A glutamate projects from a helix of the target, its charged side chain flanked by leucine, isoleucine and valine neighbours. The target is a RelE/StbE family mRNA interferase toxin from a type II toxin-antitoxin system of Hyphomicrobiales, and the binder is a nanobody of 121 residues. All structures and binding changes described here come from computation, with none measured.

Target sequence: MKALRLATQFKKDLRLMQSRGLRIAKLEAIVGKLRDGLPLSPIDDDHPLKGPWQSYRCCHVQGDWVLIYKITPDEVLLARTGAHADIFE

Starting nanobody: QVQLVESGGGVVQPGRSLRLSCAASGFTFRNYTMGWYRQAPGKQRELVARIYIFGDLTNYADSVKGRFTISRDNSKNTMYLQMNSLKPEDTAVYYCAAYHVRRSGGIEHHWGQGTQVTVSS

Folding the sequences together gives this model.
């Protein structure tokens, strides 16, 4: 079982998504799979990132809402979450 | 099978405190959002407090902010509600809830049987 590590900006991102009324439970379902080492489904559109985010992965929670994360042997690091445009632009 | 068992309810005077506990089994507790709901006689069940899997991210009903504190201990599969400065309007049956996103995308709630809290002089 992997430990869960939250970046400071991820915590801010979460409070913003909560204030916008987005269903946090959808994100929690994905994170639970990641902690348990379970595969994400094709709908999650999980893929590696390049450039400044090299070594991180991105998956889609719902629509343009994404999760940026990194898996190490001991941890799942949650780096960012939110609208794709807000994170990458 | 999913089980949620509440405890800690009782009869107390206004201004006093109670601590509710919810013991959970039959699912991976650390991966679930947990919550407390309450239902007074003749009223609809309402959210009191919710605690997410992400650190200390929480949500409280306005009527309990500053008085109630939700917490969880993933090592014990247990959620708590510390209820301070209790008022007669807090009188209700308090329910533990866990919710999970189904594969279909819907959200499912699992409920405990409830514990009675009565605040009266």
């Amino acid at each position: 079982m992997k430990a869960l590590r939250l970046a400071t900006q991820f915590k801010k991102d979460l409070r913003l998504m909560q204030s916008r009324g987005l269903r946090i439970a959808k994100l929690e379902a994905i994170v639970g799979k990641l902690r348990d080492g379970l595969p994400l489904s094709p709908i999650d559109d999980d893929h590696p990132l390049k450039g400044p985010w090299q070594s991180y992965r991105c998956c889609h929670v719902q629509g343009d809402w994404v999760l940026i994360y990194k898996i190490t042997p001991d941890e799942v690091l949650l780096a960012r979450t939110g609208a794709h445009a807000d994170i990458f632009e | 099978q999913v089980q949620l068992v509440e405890s800690g309810g009782g009869v107390v005077q206004p201004g006093r405190s109670l601590r509710l506990s919810c013991a959970a089994s039959g699912f991976t507790f650390r991966n679930y959002t947990m919550g407390w709901y309450r239902q007074a006689p003749g009223k609809q069940r309402e959210l009191v407090a919710r605690i997410y899997i992400f650190g200390d991210l929480t949500n409280y009903a306005d009527s309990v902010k500053g008085r109630f504190t939700i917490s969880r201990d993933n090592s014990k599969n247990t959620m708590y509600l510390q209820m301070n400065s209790l008022k007669p309007e807090d009188t209700a049956v308090y329910y533990c809830a866990a919710y999970h996103v189904r594969r279909s995308g819907g959200i499912e709630h699992h409920w405990g049987q409830g514990t009675q809290v009565t605040v009266s002089s």

Numbering runs sequentially along each chain and follows no antibody scheme. The glutamate is target E28, which starts out hydrogen bonded to binder T33 in CDR1 and covered by Y52, I53 and F54 of CDR2. Elsewhere, binder R30 and N31 reach target D36, and V101 of CDR3 rests on target A25, K26 and A29. Each variant makes one swap in the best design so far.

The first variant swaps G to A at position 55 in CDR2, where the glycine only grazes target L6. The predicted result is a loss of binding relative to the starting design. The alanine variant has no reliable pose, so its contacts are unknown. The loop may need a backbone shape that glycine adopts easily, or may lack room for a methyl group.

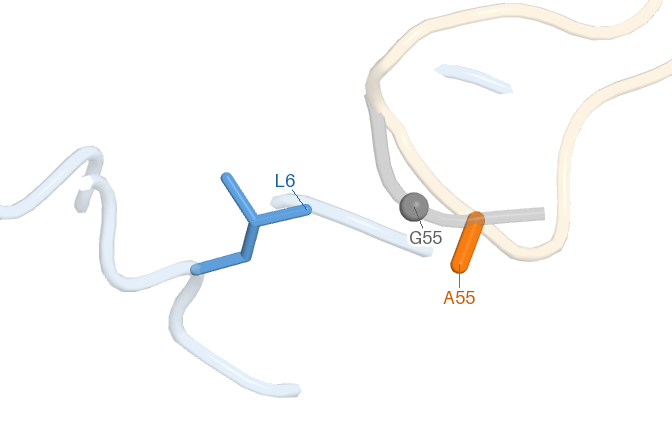
G to A at position 55 is shown near target L6, with the old residue in gray, the new one in orange and the target in blue. These views use one predicted model apiece and draw its polar contacts as dashes; some don't hold up in repeat predictions, and the text doesn't count them.

Next comes Y to I at position 52, a CDR2 tyrosine that lies against target I24 and E28. In the prediction, this variant binds less strongly than the best design so far. Its placement is uncertain, but a short, branched side chain probably cannot cover the surface that a flat ring does.

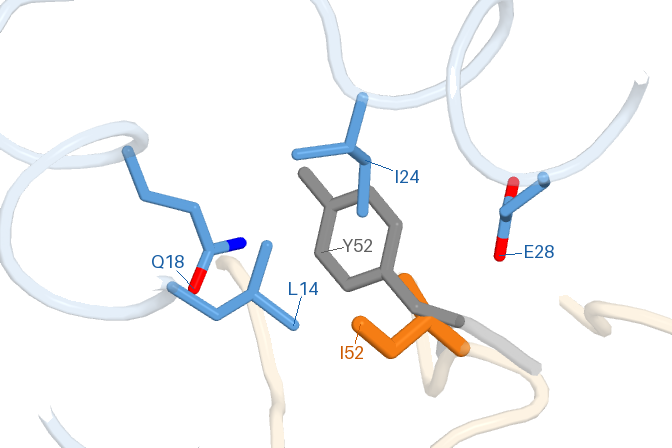
Y to I at position 52 is shown with target L14, Q18, I24 and E28.

Further along CDR2, L to D at position 57 replaces a leucine that touches target L14, R15 and Q18. The swap is expected to weaken binding. No dependable pose emerges. Although aspartate could in principle pair with target R15, the loss of nonpolar contact and the cost of removing water from a charge may outweigh that attraction.

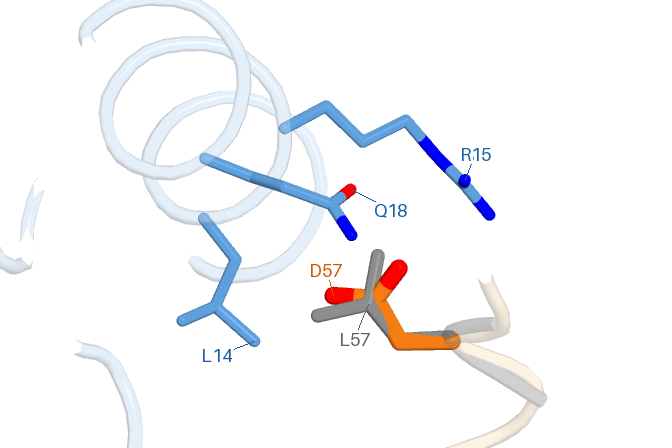
L to D at position 57 is laid onto the earlier pose, beside target L14, R15 and Q18.

In CDR1, T to Y at position 33 changes the threonine that hydrogen bonds to target E28. Predicted affinity is compromised, and the variant cannot be placed with confidence. Both side chains carry a hydroxyl, but tyrosine holds it much farther from the backbone and probably overshoots the glutamate.

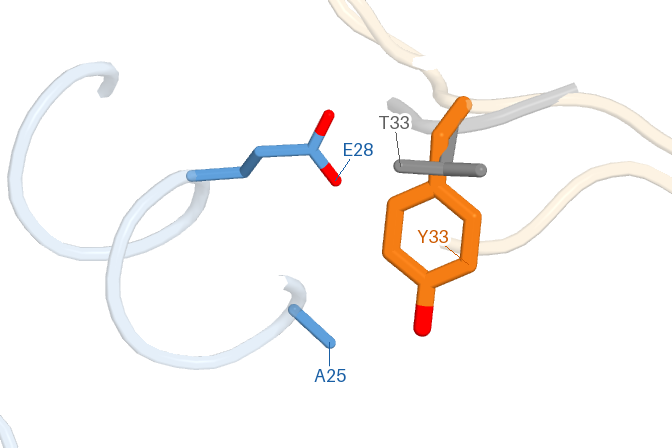
T to Y at position 33 is shown with target A25 and E28.

The swap Y to H at position 52 puts a different ring where tyrosine meets target I24 and E28. It is a setback for modelled binding, and the new contacts are unresolved. Histidine is smaller and more polar, which suggests that a ring alone is insufficient here.

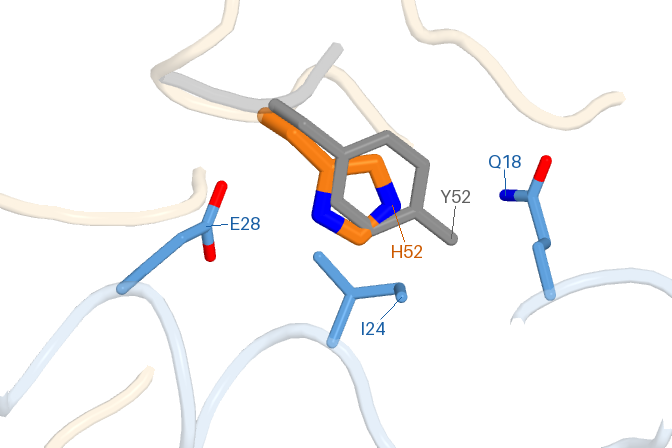
Y to H at position 52 appears beside target Q18, I24 and E28.

With L to Q at position 57, a neutral amide replaces the leucine resting on target L14, R15 and Q18. This binder is predicted to engage the target less tightly than the best design so far. It has no trustworthy pose. Since glutamine is uncharged, the trouble with aspartate here probably goes beyond charge.

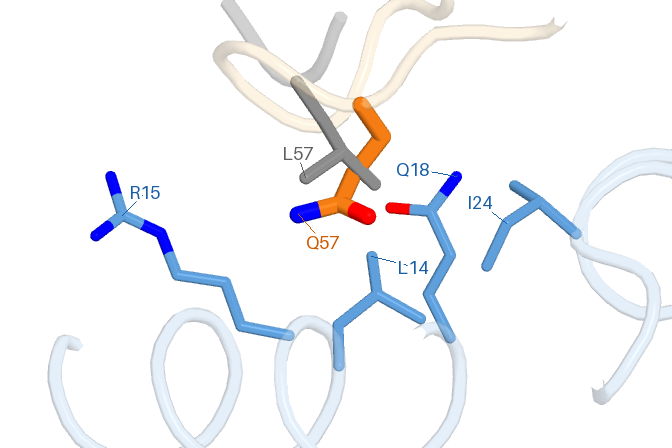
L to Q at position 57 appears among target L14, R15, Q18 and I24.

Another variant swaps Y to T at position 52, keeping a hydroxyl while removing the ring that covers target I24 and E28. Computed binding shows a loss against the best design so far. The structure is uncertain, but isoleucine, histidine and threonine are all smaller than tyrosine, so its reach and breadth may be what count.

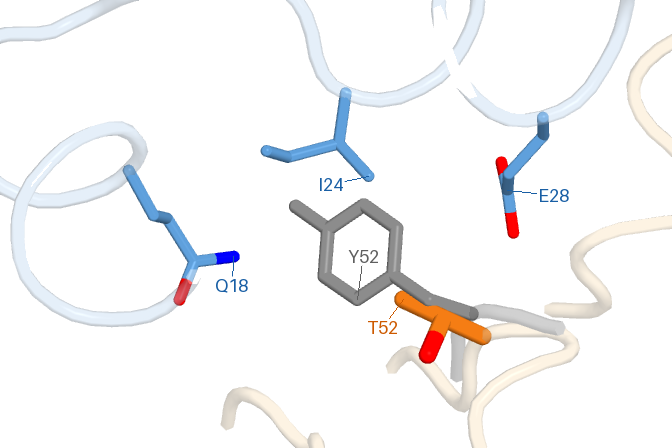
Y to T at position 52 is drawn with target Q18, I24 and E28.

In CDR3, Y to L at position 99 alters a residue with no consistent target contact at this stage. The variant seems, as modelled, to bind less strongly than the best design so far. It yields no reliable pose, and the starting contacts do not explain the result. The tyrosine may help support its own loop.

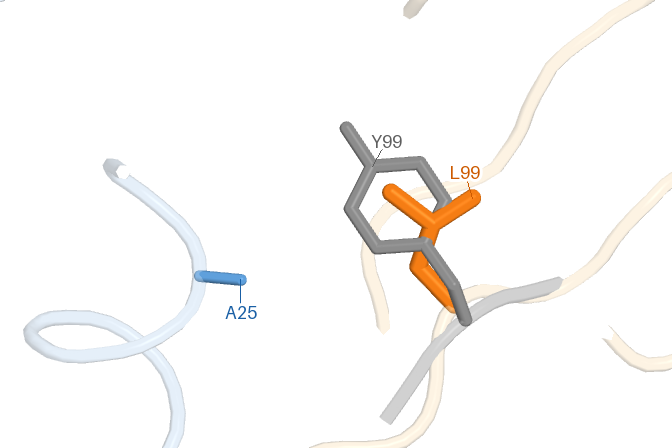
Y to L at position 99 is laid onto the earlier pose, near target A25.

The swap F to R at position 54 changes a CDR2 ring surrounded by target L6, F10, L14, I24, L27, E28, V31 and L78. Its predicted effect is to weaken binding, with no clear placement for the variant. The pocket is mostly hydrophobic, so burying a positive charge there is probably costly even with target E28 nearby.

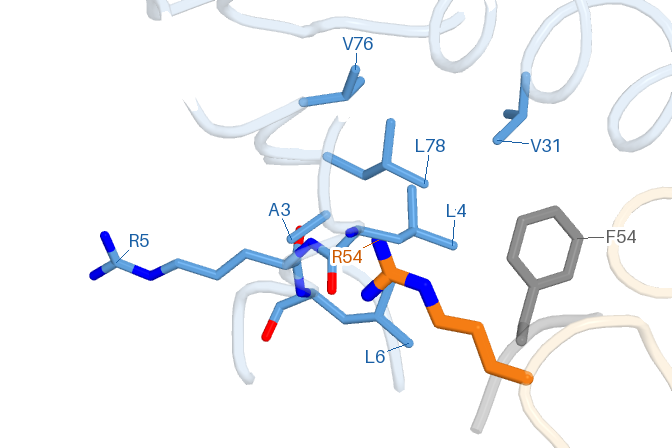
F to R at position 54 is laid onto the earlier pose, with target residues including L4, L6, V31 and L78.

With L to N at position 57, a side chain of similar shape replaces the leucine against target L14, R15 and Q18. Modelled affinity is reduced, and the pose is again unresolved. Aspartate, glutamine and asparagine together point to leucine's nonpolar surface as the useful feature. The starting design remains the best design so far.

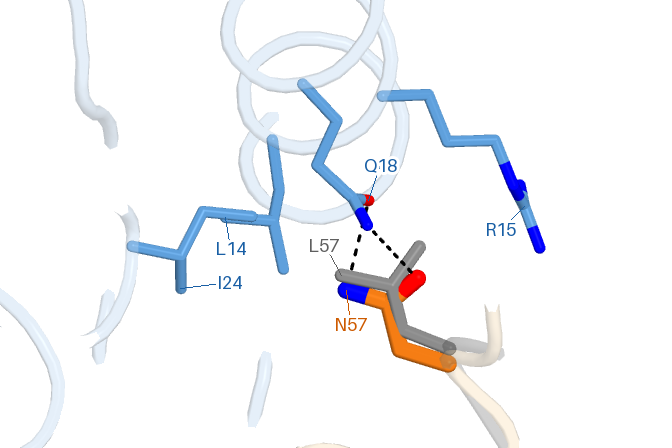
L to N at position 57 is drawn with target L14, R15, Q18 and I24.

Back in CDR3, H to I at position 100 replaces a histidine that makes no lasting contact with the target. This is a predicted improvement for binding, and it is carried forward. The isoleucine settles against target M1, while binder F54 loses its contact with target L6. A new hydrophobic contact with the methionine plausibly accounts for the gain.

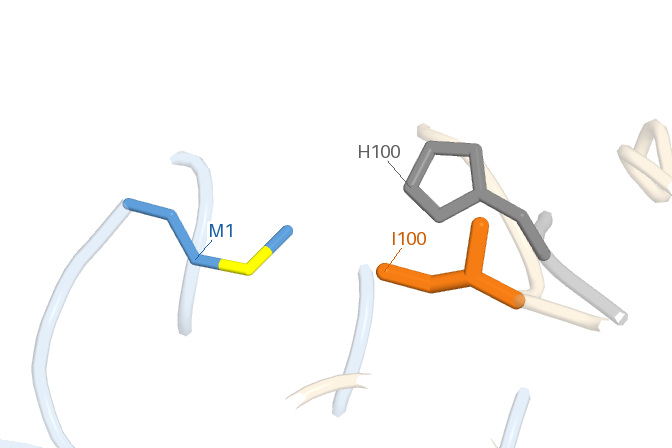
H to I at position 100 is shown beside target M1, with the old binder laid onto the new pose.

Next door, V to P at position 101 changes a valine that now rests on target E28 and A29. This binder is expected to engage the target far less tightly than the best design so far, so valine stays. No credible pose is found. Proline restricts the backbone and removes its amide hydrogen, which may distort CDR3 where it meets the helix.

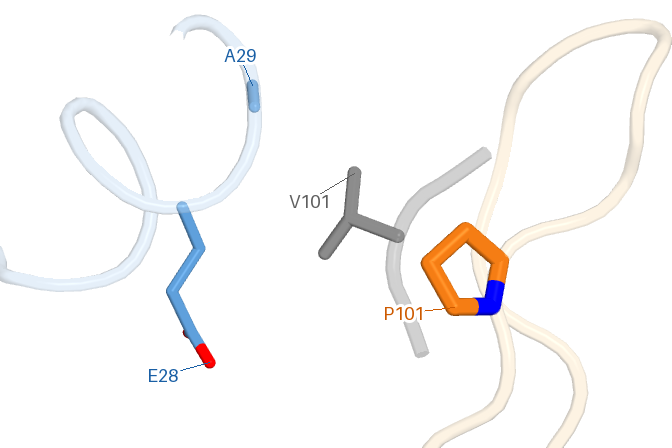
V to P at position 101 is laid onto the earlier pose, beside target E28 and A29.

In CDR1, N to D at position 31 alters an asparagine that by now touches target M1 and hydrogen bonds to target R35. The computed result is a gain in binding, and the swap joins I100 in the best design so far. The aspartate keeps the methionine contact and forms a salt bridge with target R35, while binder R103 gains a backbone hydrogen bond to target D36. Adding a complementary charge with little change of shape is the likely benefit.

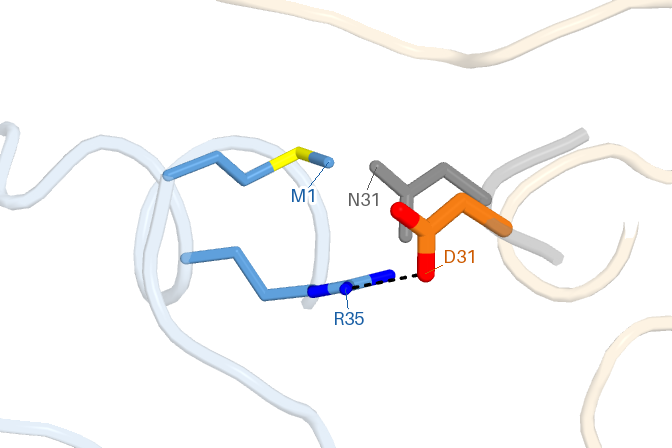
N to D at position 31 is shown with target M1 and R35.

On this background, F to R at position 54 replaces a ring that now contacts target L4, L14, I24, L27, E28, V31 and L78. The variant is predicted to bind far less strongly than the best design so far and is set aside. It has no dependable pose, and the likely reason is the same as before: a charged side chain suits this oily pocket poorly.

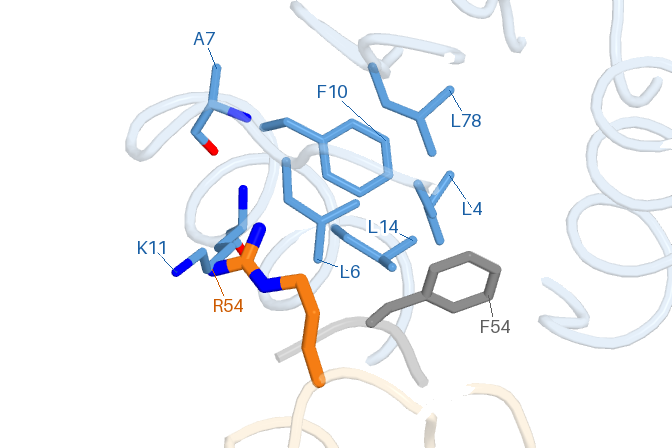
F to R at position 54 is laid onto the preceding design's pose, with target residues including L4, F10, L14 and L78.

The swap R to G at position 103 removes a CDR3 side chain that leans on target L38, at a residue that also makes a backbone hydrogen bond to target D36. It greatly strengthens predicted binding and is kept alongside D31 and I100. Glycine retains the hydrogen bond but gives up target L38, and binder D31 no longer touches target M1. These contacts do not explain so large a gain. Glycine may let the loop turn with less strain, or losing the positive charge may ease repulsion from target K33 and R35.

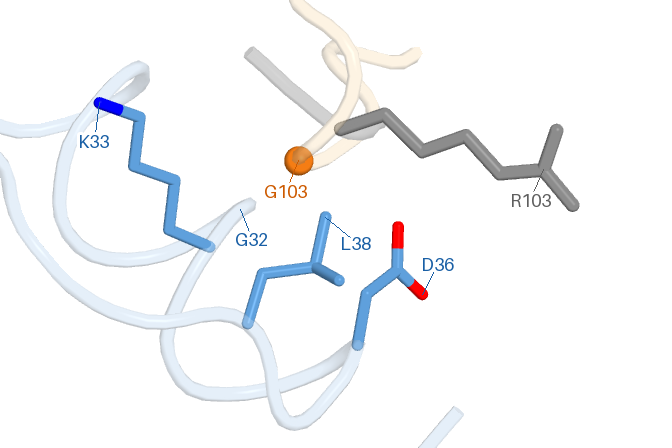
R to G at position 103 is drawn with target G32, K33, D36 and L38.

With V to F at position 101, a large ring replaces a valine whose contact is now with target E28. Predicted affinity is essentially unaltered, so valine is retained. The phenylalanine spreads over target A25, E28 and A29. The added contact may be too shallow to help, or may be offset by the cost of fitting the ring.

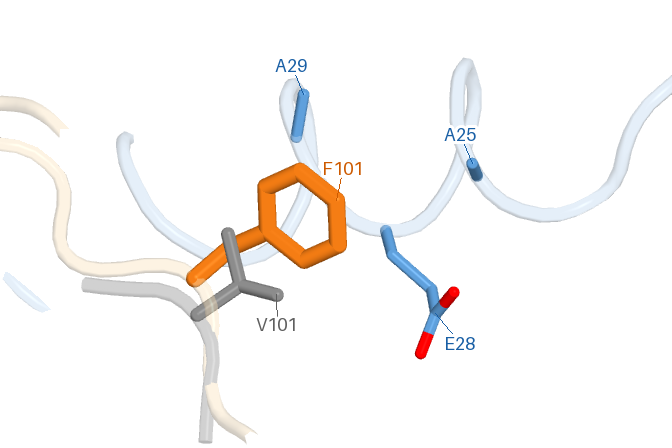
V to F at position 101 is shown with target A25, E28 and A29.

The best design overall combines N to D at position 31, H to I at position 100 and R to G at position 103. Its predicted binding is far better than that of the starting nanobody, and its interface is modelled with confidence.

Final nanobody: QVQLVESGGGVVQPGRSLRLSCAASGFTFRDYTMGWYRQAPGKQRELVARIYIFGDLTNYADSVKGRFTISRDNSKNTMYLQMNSLKPEDTAVYYCAAYIVRGSGGIEHHWGQGTQVTVSS

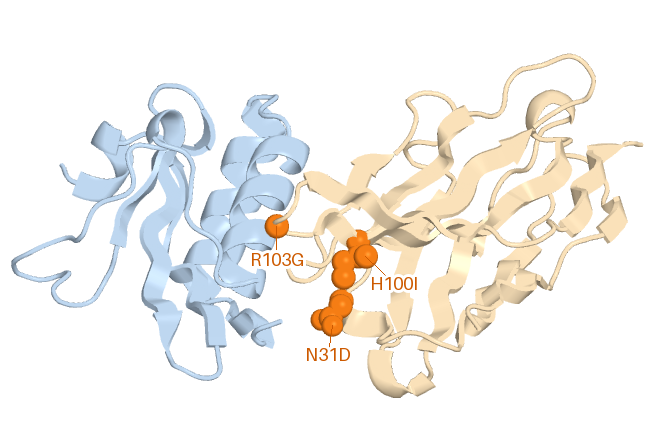
The whole final complex shows the target in pale blue and the binder in pale orange, with side chains that differ from the start as orange spheres.

Against this target, the predictions favor a binder with a hydrophobic center in CDR2. Binder F54 fills the pocket formed by target L4, F10, L14, I24, L27, E28, V31 and L78, with binder I53 touching target L4. Position 52 is best served by tyrosine's broad ring over target I24 and E28, and position 57 by nonpolar leucine. Glycine is preferred at 55, as is a short hydroxyl side chain at 33 facing target E28. In the final model, binder Y99 also hydrogen bonds to that glutamate.

Around this center, the predictions favor an acidic side chain at 31 opposite target R35, a hydrophobic one at 100 against target M1, and glycine at 103 beside target D36. Salt bridges from binder D56 to target R15 and from binder R102 to target D36, and a backbone hydrogen bond between binder T58 and target Q18, also appear, though no swap tests them. The things to avoid are arginine at 54, polar replacements at 57, smaller side chains at 52, a bulky ring at 33, leucine at 99 and proline at 101, a position where valine is expected to serve about as well as the larger phenylalanine.